Q: The target is a beta-hydroxyacyl-ACP dehydratase from Lentisphaerota, with this sequence: MAGSLVLDSDFPGFRGHFPGNPILPGACLIEAAVQLISCGTGKALLLAEVERVKFFSPVKPGEEVKLDFNIEYLPDAISAKGTMMSGDRKICTMKLKMTAGCCAG

The starting minibinder is: NYEEYISRKVDNILLILEIISRRKGKARLTIFYSKYDVEDIVRELLRKARERGLNLRVEVEPNPEDPDNPDERRVRIEQN

In silico complex, binder last:
């Protein structure tokens, strides 16, 4: 499963991260992965656990970030493992556990 | 500056914990940092968590998946 992301300097996630040196928060990269996987599987997914995450380098406005994830279907969850790249530069790696968002009890 | 760098890491952790806890009010996060800044990150994380009334358990250990990388630390964070 693959996708790409480009965020302009107007994206709210850059606000306050830092005057003169805007850097995308790592939490935004995780949310982007959840949205990619939700779209690709056709499921409304919520993040249940970050089983591992590493951040190697920051993302600045205008950089294209390519997402590449492998999906594993579990009985009660979806596990996704993947990498995000900007050109040849590794941005992050992560393994996420996600569940369906419709859980009214 | 270094203080902003640490604050950014801690704010990122808190945001990730908030995203996970939406589901059940509990959160588990495993994240990796270098040994050179991990103590400052954990100290500031626990300071901010105390200010917010969050109950966090934090464990730091060498990365068991890559024991030949002596600089990498596995940080496991649990929120009740």
């Amino acid at each position: 499963m693959a996708g790409s992301l480009v965020l302009d300097s107007d994206f709210p996630g850059f606000r306050g991260h830092f005057p003169g040196n805007p850097i995308l928060p790592g939490a935004c990269l995780i949310e982007a992965a959840v949205q990619l996987i939700s779209c690709g599987t056709g499921k409304a997914l919520l993040l249940a656990e970050v089983e591992r995450v590493k951040f190697f380098s920051p993302v600045k406005p205008g950089e294209e970030v390519k997402l590449d994830f492998n999906i594993e279907y579990l009985p009660d969850a979806i596990s996704a493992k993947g990498t995000m790249m900007s050109g040849d530069r590794k941005i992050c790696t992560m393994k996420l556990k996600m569940t369906a968002g419709c859980c009214a009890g | 500056n270094y203080e902003e760098y640490i604050s950014r890491k801690v704010d990122n952790i808190l945001l990730i914990l908030e995203i996970i806890s939406r589901r059940k009010g509990k959160a588990r996060l495993t994240i990796f940092y270098s040994k050179y800044d991990v103590e400052d990150i954990v100290r500031e994380l626990l300071r901010k968590a105390r200010e917010r009334g969050l109950n966090l358990r934090v464990e730091v250990e060498p990365n068991p998946e890559d024991p030949d990388n002596p600089d990498e630390r596995r940080v496991r964070i649990e929120q009740n």

A: All structures and binding effects discussed here are computed, not measured.

Q: Would one anticipate that Arg23→Met, in the binder's first helix, weakens binding?

A: Yes, much weaker binding is predicted. Arg23 rests against the target's Ala48 and hydrogen-bonds to its Thr99. Methionine lacks the charged, hydrogen-bonding tip, but the mutant cannot be placed reliably on the target, so the cause is uncertain.

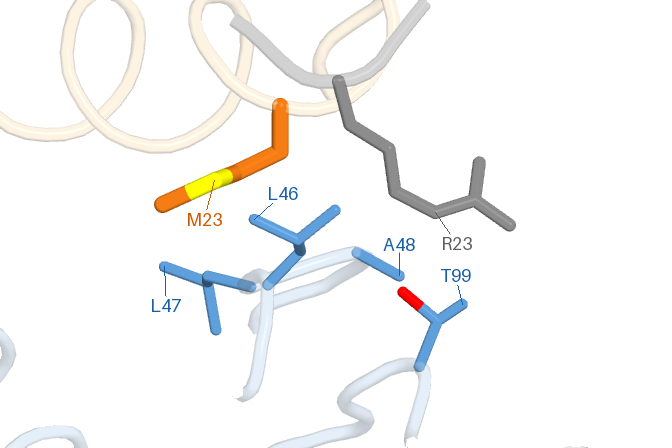
Arg23→Met near the target's Leu47, Ala48 and Thr99, with the old side chain gray, the new one orange and target residues blue. Each close-up shows one of several predicted models, with close polar atoms joined by dashes; some don't hold up in repeat predictions, and the text doesn't count them.

Q: What happens to affinity with Asn12→His, in the same helix?

A: Predicted affinity falls sharply. Asn12 hydrogen-bonds to the backbone of the target's Gly26 and Ala27. The mutant has no dependable modelled complex, but a ring may be too bulky so close to that backbone.

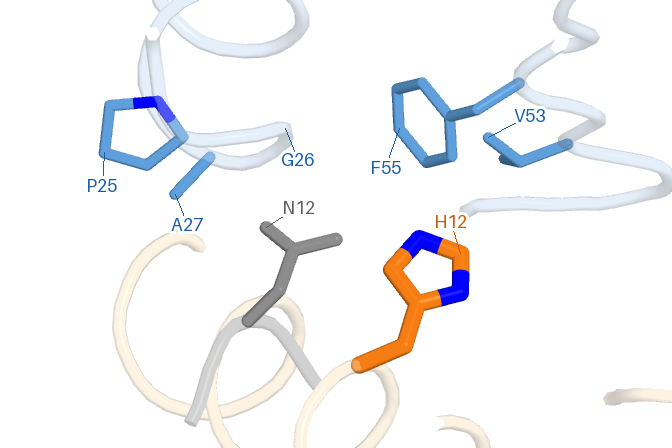
Asn12→His near the target's Pro25, Gly26 and Ala27.

Q: Is binding enhanced by Arg8→Gly, also in the first helix?

A: Yes, it is predicted to be enhanced. Arg8 lies against the target's His17, Phe18 and Ile23, whereas glycine only grazes Phe18. The binder's Ile19 gains contact with the target's Ala27, and its Arg23 loses the bond to Thr99. Removing a long side chain may let the helix settle better. This mutant becomes the running best.

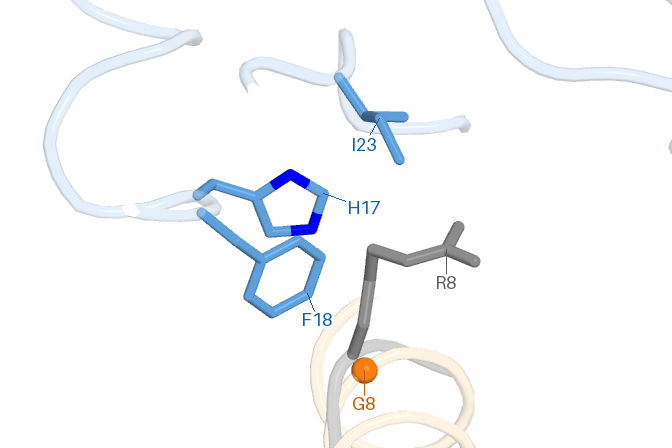
Arg8→Gly beside the target's His17, Phe18 and Ile23.

Q: Would one expect Glu39→Asp, in the second helix, to bind less well than the running best?

A: No, comparable binding is expected. Neither side chain makes lasting contact with the target, and the charge is unchanged. Glu39 stays.

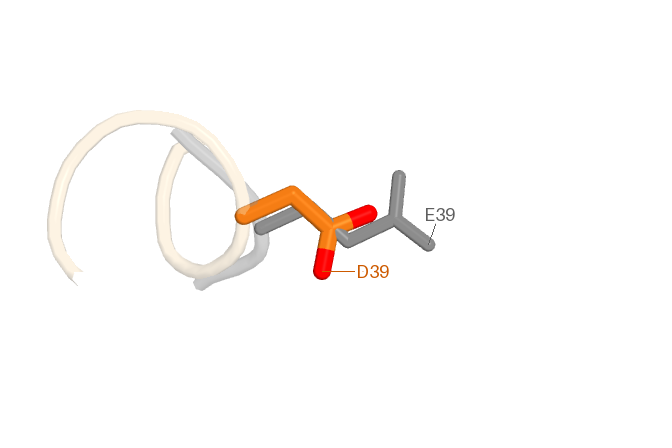
Glu39→Asp, with no target residue near enough to draw.

Q: How does affinity respond to Asn63→Asp, in a binder loop?

A: Predicted affinity rises. Asn63 only brushes the target's Lys54, while aspartate forms a salt bridge with its Arg52. The binder's Asp66 also gains a bridge to Lys54. Added negative charge plausibly suits this basic patch, and Asp63 joins Gly8 in the running best.

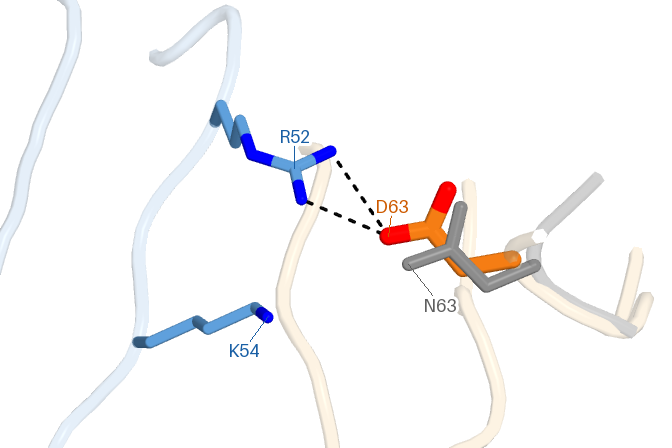
Asn63→Asp beside the target's Arg52 and Lys54.

Q: Does Ile20→Leu + Arg23→Phe + Arg28→Val + Asp63→Gln enhance binding?

A: No, predicted binding is greatly diminished. In the running best, Ile20 and Arg23 meet the target's Ala48, Arg28 in the first strand lies along its Glu49, and Asp63 pairs with its Arg52. No credible arrangement emerges for the mutant. Losing Arg23 and the loop's extra charge are both suspects, but the effects cannot be separated.

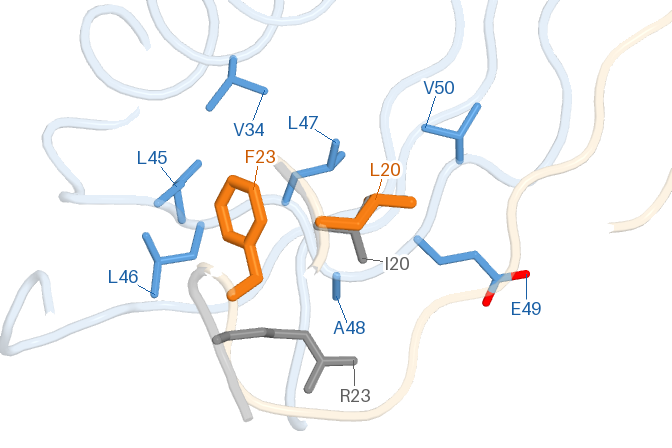
Arg23→Phe and Ile20→Leu, laid onto the earlier design's pose, near the target's Leu47, Ala48 and Val50.

Q: Should Gly8→His + Ile20→Val + Arg28→Ala + Glu65→Arg bind less well than the running best?

A: Yes, weaker binding is expected. His8 touches the target's His17 and Phe18, while Val20 and Ala28 keep their predecessors' contacts. In the loop, Arg65 loses the salt bridge that glutamate makes with the target's Arg52. Charge reversal there or renewed bulk at position 8 could be responsible, and a new bridge from the binder's Arg76 to the target's Glu49 does not compensate.

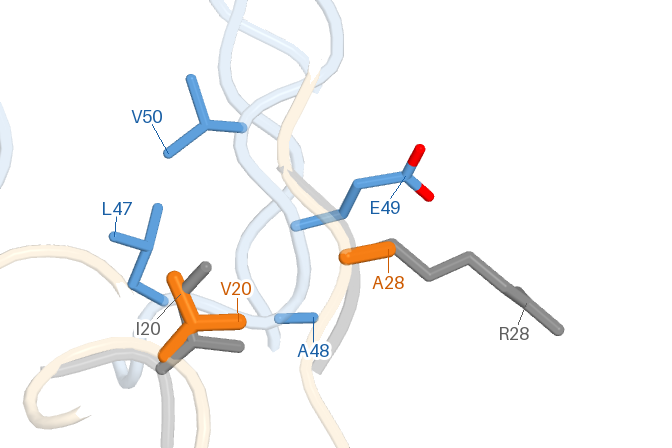
Ile20→Val and Arg28→Ala beside the target's Leu47, Ala48, Glu49 and Val50.

Q: What happens to affinity when Asn12→Trp is introduced?

A: It is predicted to fall steeply. Tryptophan touches the target's Gly26, Ala27, Ile30 and Phe55, but gives up asparagine's hydrogen bonds to the backbone. The binder's Leu15 and Ile19 both lose the target's Ala27, and Ile19 also loses Leu47. The large ring seems to gain its contacts by displacing the helix.

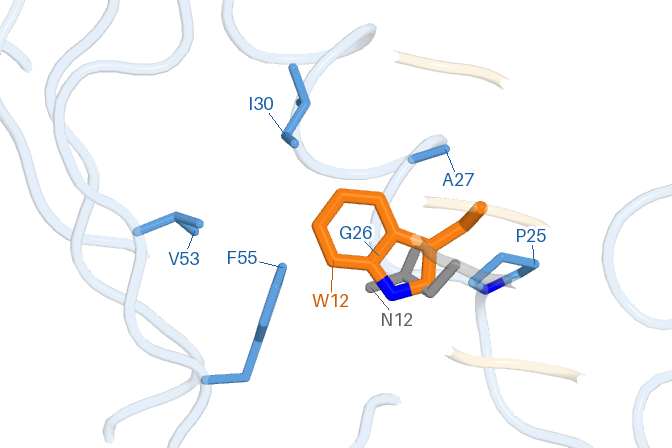
Asn12→Trp among the target's Gly26, Ala27, Ile30 and Phe55.

Q: Is binding enhanced by Arg22→His + Arg28→His + Thr30→Gln + Glu72→Trp?

A: No, it is predicted to be diminished. His22 loses arginine's salt bridge to the target's Glu31. Trp72, in the third strand, lies against the target's Lys54 and Phe56, but the bridges to Lys54 from binder positions 72 and 66 disappear. His28 hydrogen-bonds to the target's Glu49, and Gln30 preserves the backbone pairing. The lost charge pairs are a likely cause, though no substitution is isolated.

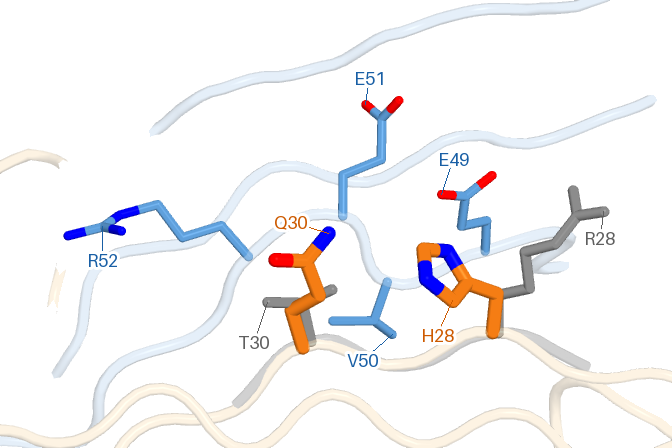
Thr30→Gln and Arg28→His along the target's Glu49, Val50, Glu51 and Arg52.

Q: Is Asn12→Arg expected to bind less well than the running best?

A: Yes, far weaker binding is predicted. Arginine reaches the target's Phe55 instead of bonding to the backbone of Gly26 and Ala27. The binder's Leu15 loses the target's Ala27, and its Ile19 loses Leu47. Together with histidine and tryptophan, this suggests that the site has little room.

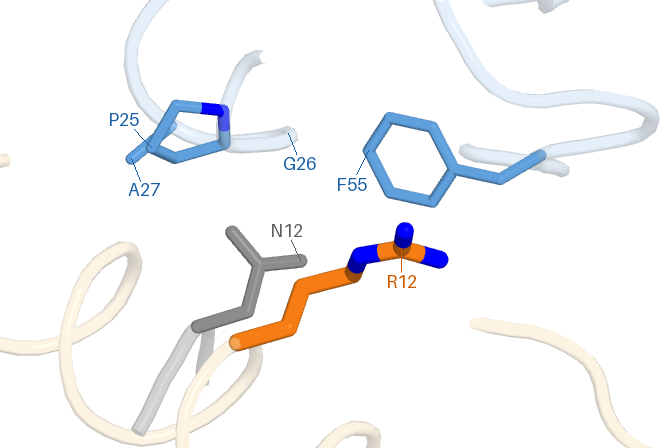
Asn12→Arg near the target's Gly26, Ala27 and Phe55.

Q: What does Phe32→Glu, in the first strand, do to affinity?

A: Predicted affinity falls. Like phenylalanine, glutamate lies against the target's Arg52 and Lys54 and pairs with the backbone of Val53, and it adds a salt bridge to Arg52. However, the binder's Asp66 loses its bridge to Lys54, and its Thr30 loses a hydrogen bond to the target's Glu51 backbone. A nonpolar residue may cover the aliphatic stems of Arg52 and Lys54 better, without competing with the binder's other acids.

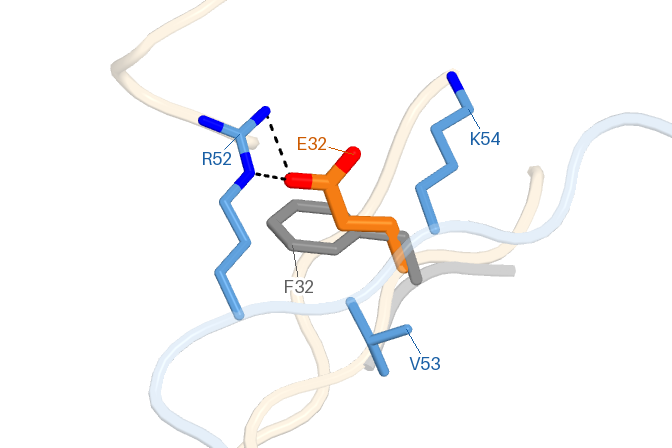
Phe32→Glu beside the target's Arg52, Val53 and Lys54.

Q: Does Asn12→Asp + Ile20→Trp + Phe32→Val + Asn69→Glu enhance binding?

A: Yes, enhanced binding is predicted. Asp12 stays small, trading the backbone bonds for a hydrogen bond to the target's His17. Where isoleucine touches the target's Leu47 and Ala48, Trp20 extends from Leu47 through Val50 and hydrogen-bonds to the backbone of Leu47 and Ala48. Val32 keeps phenylalanine's contacts, and Glu69 gives a previously unengaged loop position a salt bridge to the target's Lys54.

The binder's Leu15, Ile16 and Ile19 also reach the target's Pro25, Phe55 and Ile30, respectively. Credit cannot be assigned to any one substitution, and all four enter the running best.

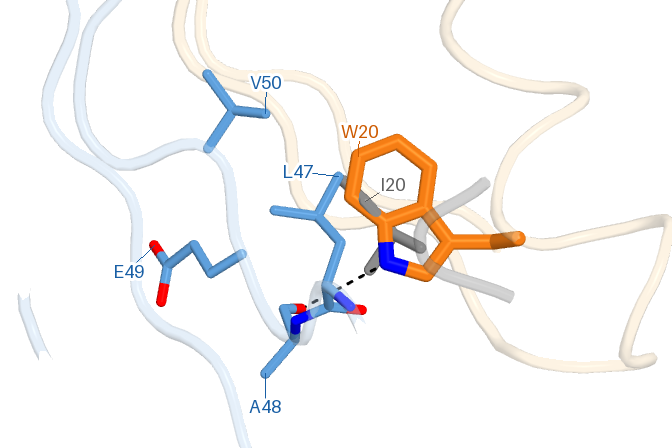
Ile20→Trp against the target's Leu47, Ala48, Glu49 and Val50.

Q: Would one expect Arg23→Lys + Leu29→Phe + Ile31→Phe + Arg74→Thr to bind less well?

A: Yes, much weaker binding is expected. Arg23 now touches the target's Leu46 and bonds to the Leu47 backbone, and lysine does neither despite having the same charge. In the first strand, Phe29 adds the target's Leu47 to its Val50 contact, while Phe31 keeps Val53 but loses Phe55. Thr74 removes a positive charge near the target's Arg52. Any relief from that is apparently outweighed, perhaps by crowding from the rings or the loss of Arg23.

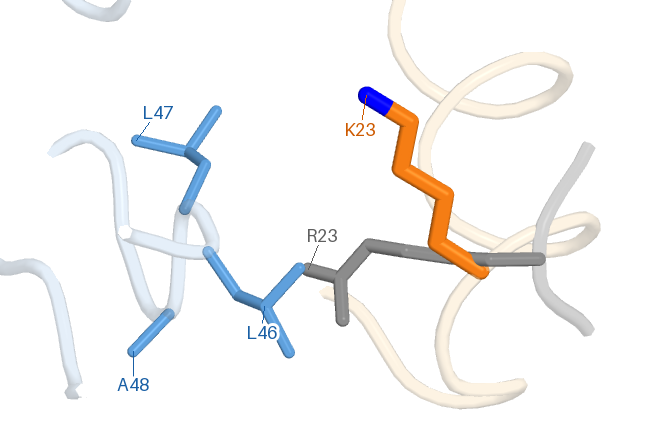
Arg23→Lys near the target's Leu46, Leu47 and Ala48.

Q: What happens to affinity with Thr30→Ser, in the first strand?

A: Predicted affinity holds steady. Both residues make backbone hydrogen bonds with the target's Val50 and Val53, so threonine's methyl group seems dispensable. The running best keeps Thr30.

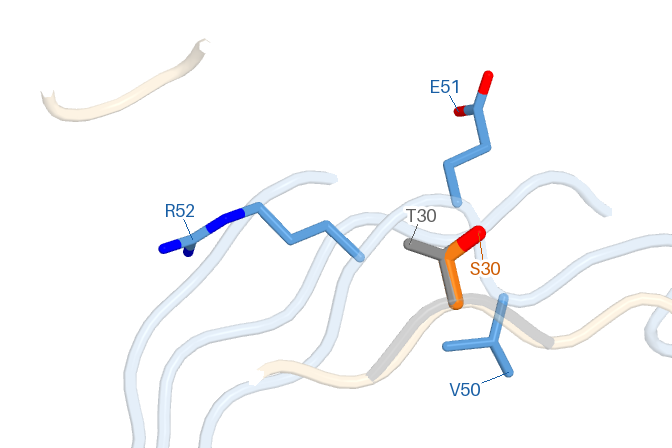
Thr30→Ser beside the target's Val50, Glu51 and Arg52.

Q: Is binding enhanced by Leu15→Val + Arg23→Trp + Thr30→Trp + Ile31→Phe?

A: No, it is predicted to be severely diminished. The original residues meet the target at Pro25, at Leu46 and Leu47, and along the strand from Val50 to Phe55. The mutant's placement is too uncertain to describe new contacts. Three added aromatic side chains may overfill the interface, but individual effects are unresolved.

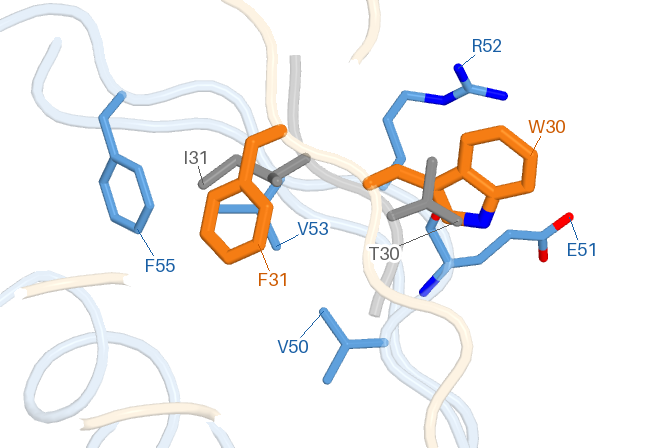
Thr30→Trp and Ile31→Phe near the target's Val50, Glu51, Val53 and Phe55.

Q: Would one anticipate that Ile19→Leu, in the first helix, weakens binding?

A: No, similar binding is expected. Leucine touches the same target residues as isoleucine: Ala27, Ile30, Glu31 and Leu47. Either branched shape appears to fit, and Ile19 stays.

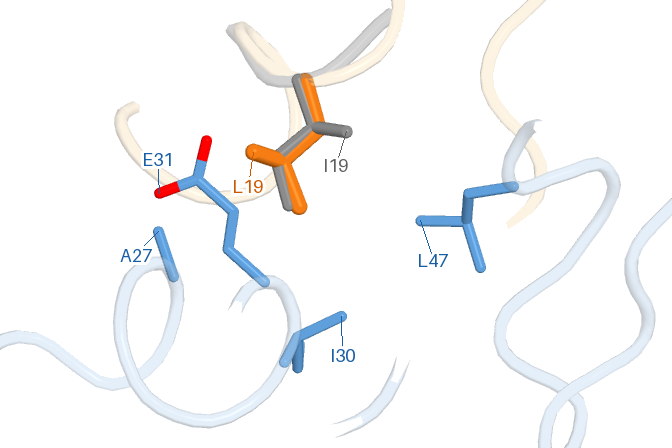
Ile19→Leu against the target's Ala27, Ile30, Glu31 and Leu47.

Q: How does affinity change with Arg28→Asn?

A: Predicted affinity stays about the same. Asparagine loses the salt bridge to the target's Glu49 but still lies against that residue and pairs with the Val50 backbone. The bridge therefore seems to contribute little. Arg28 is retained.

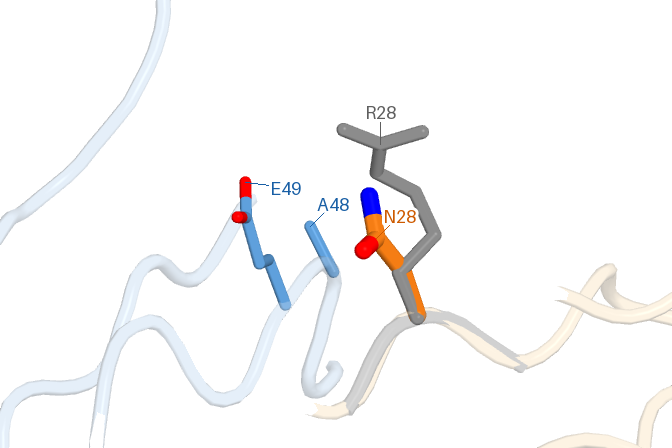
Arg28→Asn beside the target's Ala48 and Glu49.

Q: Does Thr30→Phe enhance binding?

A: No, predicted binding is greatly diminished. The backbone pairing survives, and the ring lies against the target's Glu49 and Glu51, poor partners for a nonpolar group. The binder's Ile16 loses the target's Phe55, and its Ile19 loses Ala27 and Ile30. Since serine is tolerated, bulk here may be pushing the helix out of place.

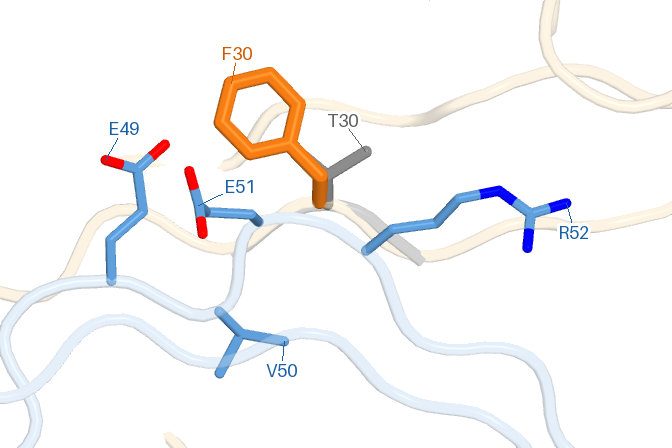
Thr30→Phe near the target's Glu49, Val50, Glu51 and Arg52.

Q: Should Ile31→Phe alone bind less well than the running best?

A: Yes, far weaker binding is predicted. Isoleucine meets the target's Val53 and Phe55, and phenylalanine also reaches its Ile30 and Val50. Meanwhile, the binder's Asp12 shifts from the target's His17 to Gly26, its Leu15 from Pro25 to Ala27, and its Ile16 loses Phe55. The ring probably overfills space shared with the helix, which may also help explain the earlier mutants containing it.

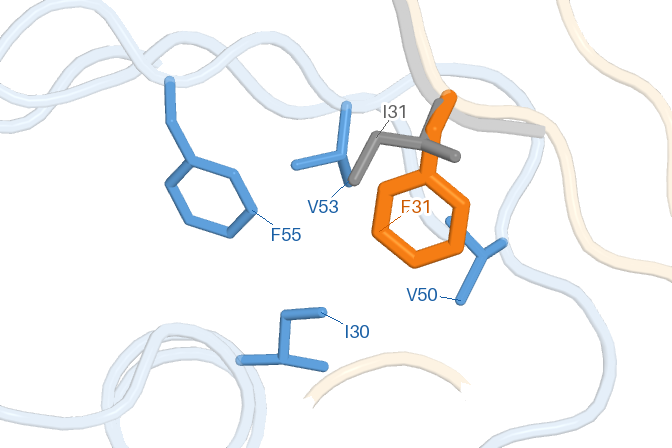
Ile31→Phe among the target's Ile30, Val50, Val53 and Phe55.

Q: Which design is best overall?

A: It is the one carrying Arg8→Gly + Asn12→Asp + Ile20→Trp + Phe32→Val + Asn63→Asp + Asn69→Glu. Its modelled interface is confident, and it is predicted to bind far better than the start.

Its sequence is: NYEEYISGKVDDILLILEIWSRRKGKARLTIVYSKYDVEDIVRELLRKARERGLNLRVEVEPDPEDPDEPDERRVRIEQN

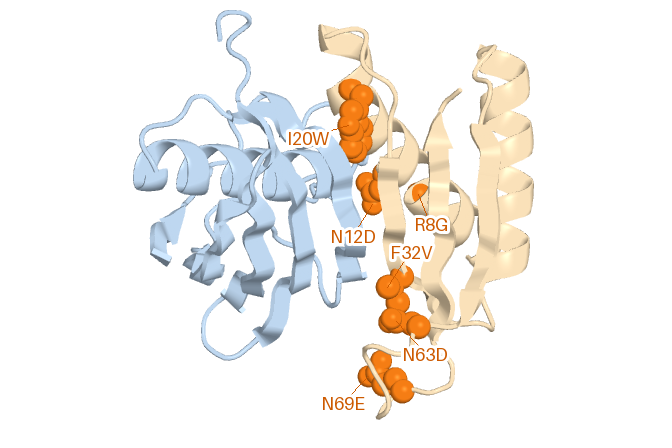
The whole final complex, with the target pale blue, the binder pale orange and side chains that differ from the start as orange spheres.

Q: What does this target want from a binder?

A: The predictions favor a strand, at binder positions 28 to 32, that pairs with the backbone of the target's Val50 and Val53. It does best with a small polar residue at 30, isoleucine at 31 and a nonpolar residue at 32, while 28 tolerates losing its charge.

In the neighboring helix, they favor aliphatic residues at 15, 16 and 19 against the target's Pro25, Ala27, Ile30, Leu47 and Phe55. Glycine suits position 8, and a compact asparagine or aspartate suits 12. Tryptophan at 20 covers the target's Leu47 through Val50, though its benefit is not isolated. Arg22 pairs with the target's Glu31, and every mutant replacing the binder's Arg23 fares much worse.

Acidic residues at binder positions 63, 65, 66, 69 and 72 complement the target's Arg52 and Lys54. The predictions argue against stripping those charges, putting glutamate at 32, or placing bulky residues at 12, 30 or 31, where added local contact tends to cost the helix its fit.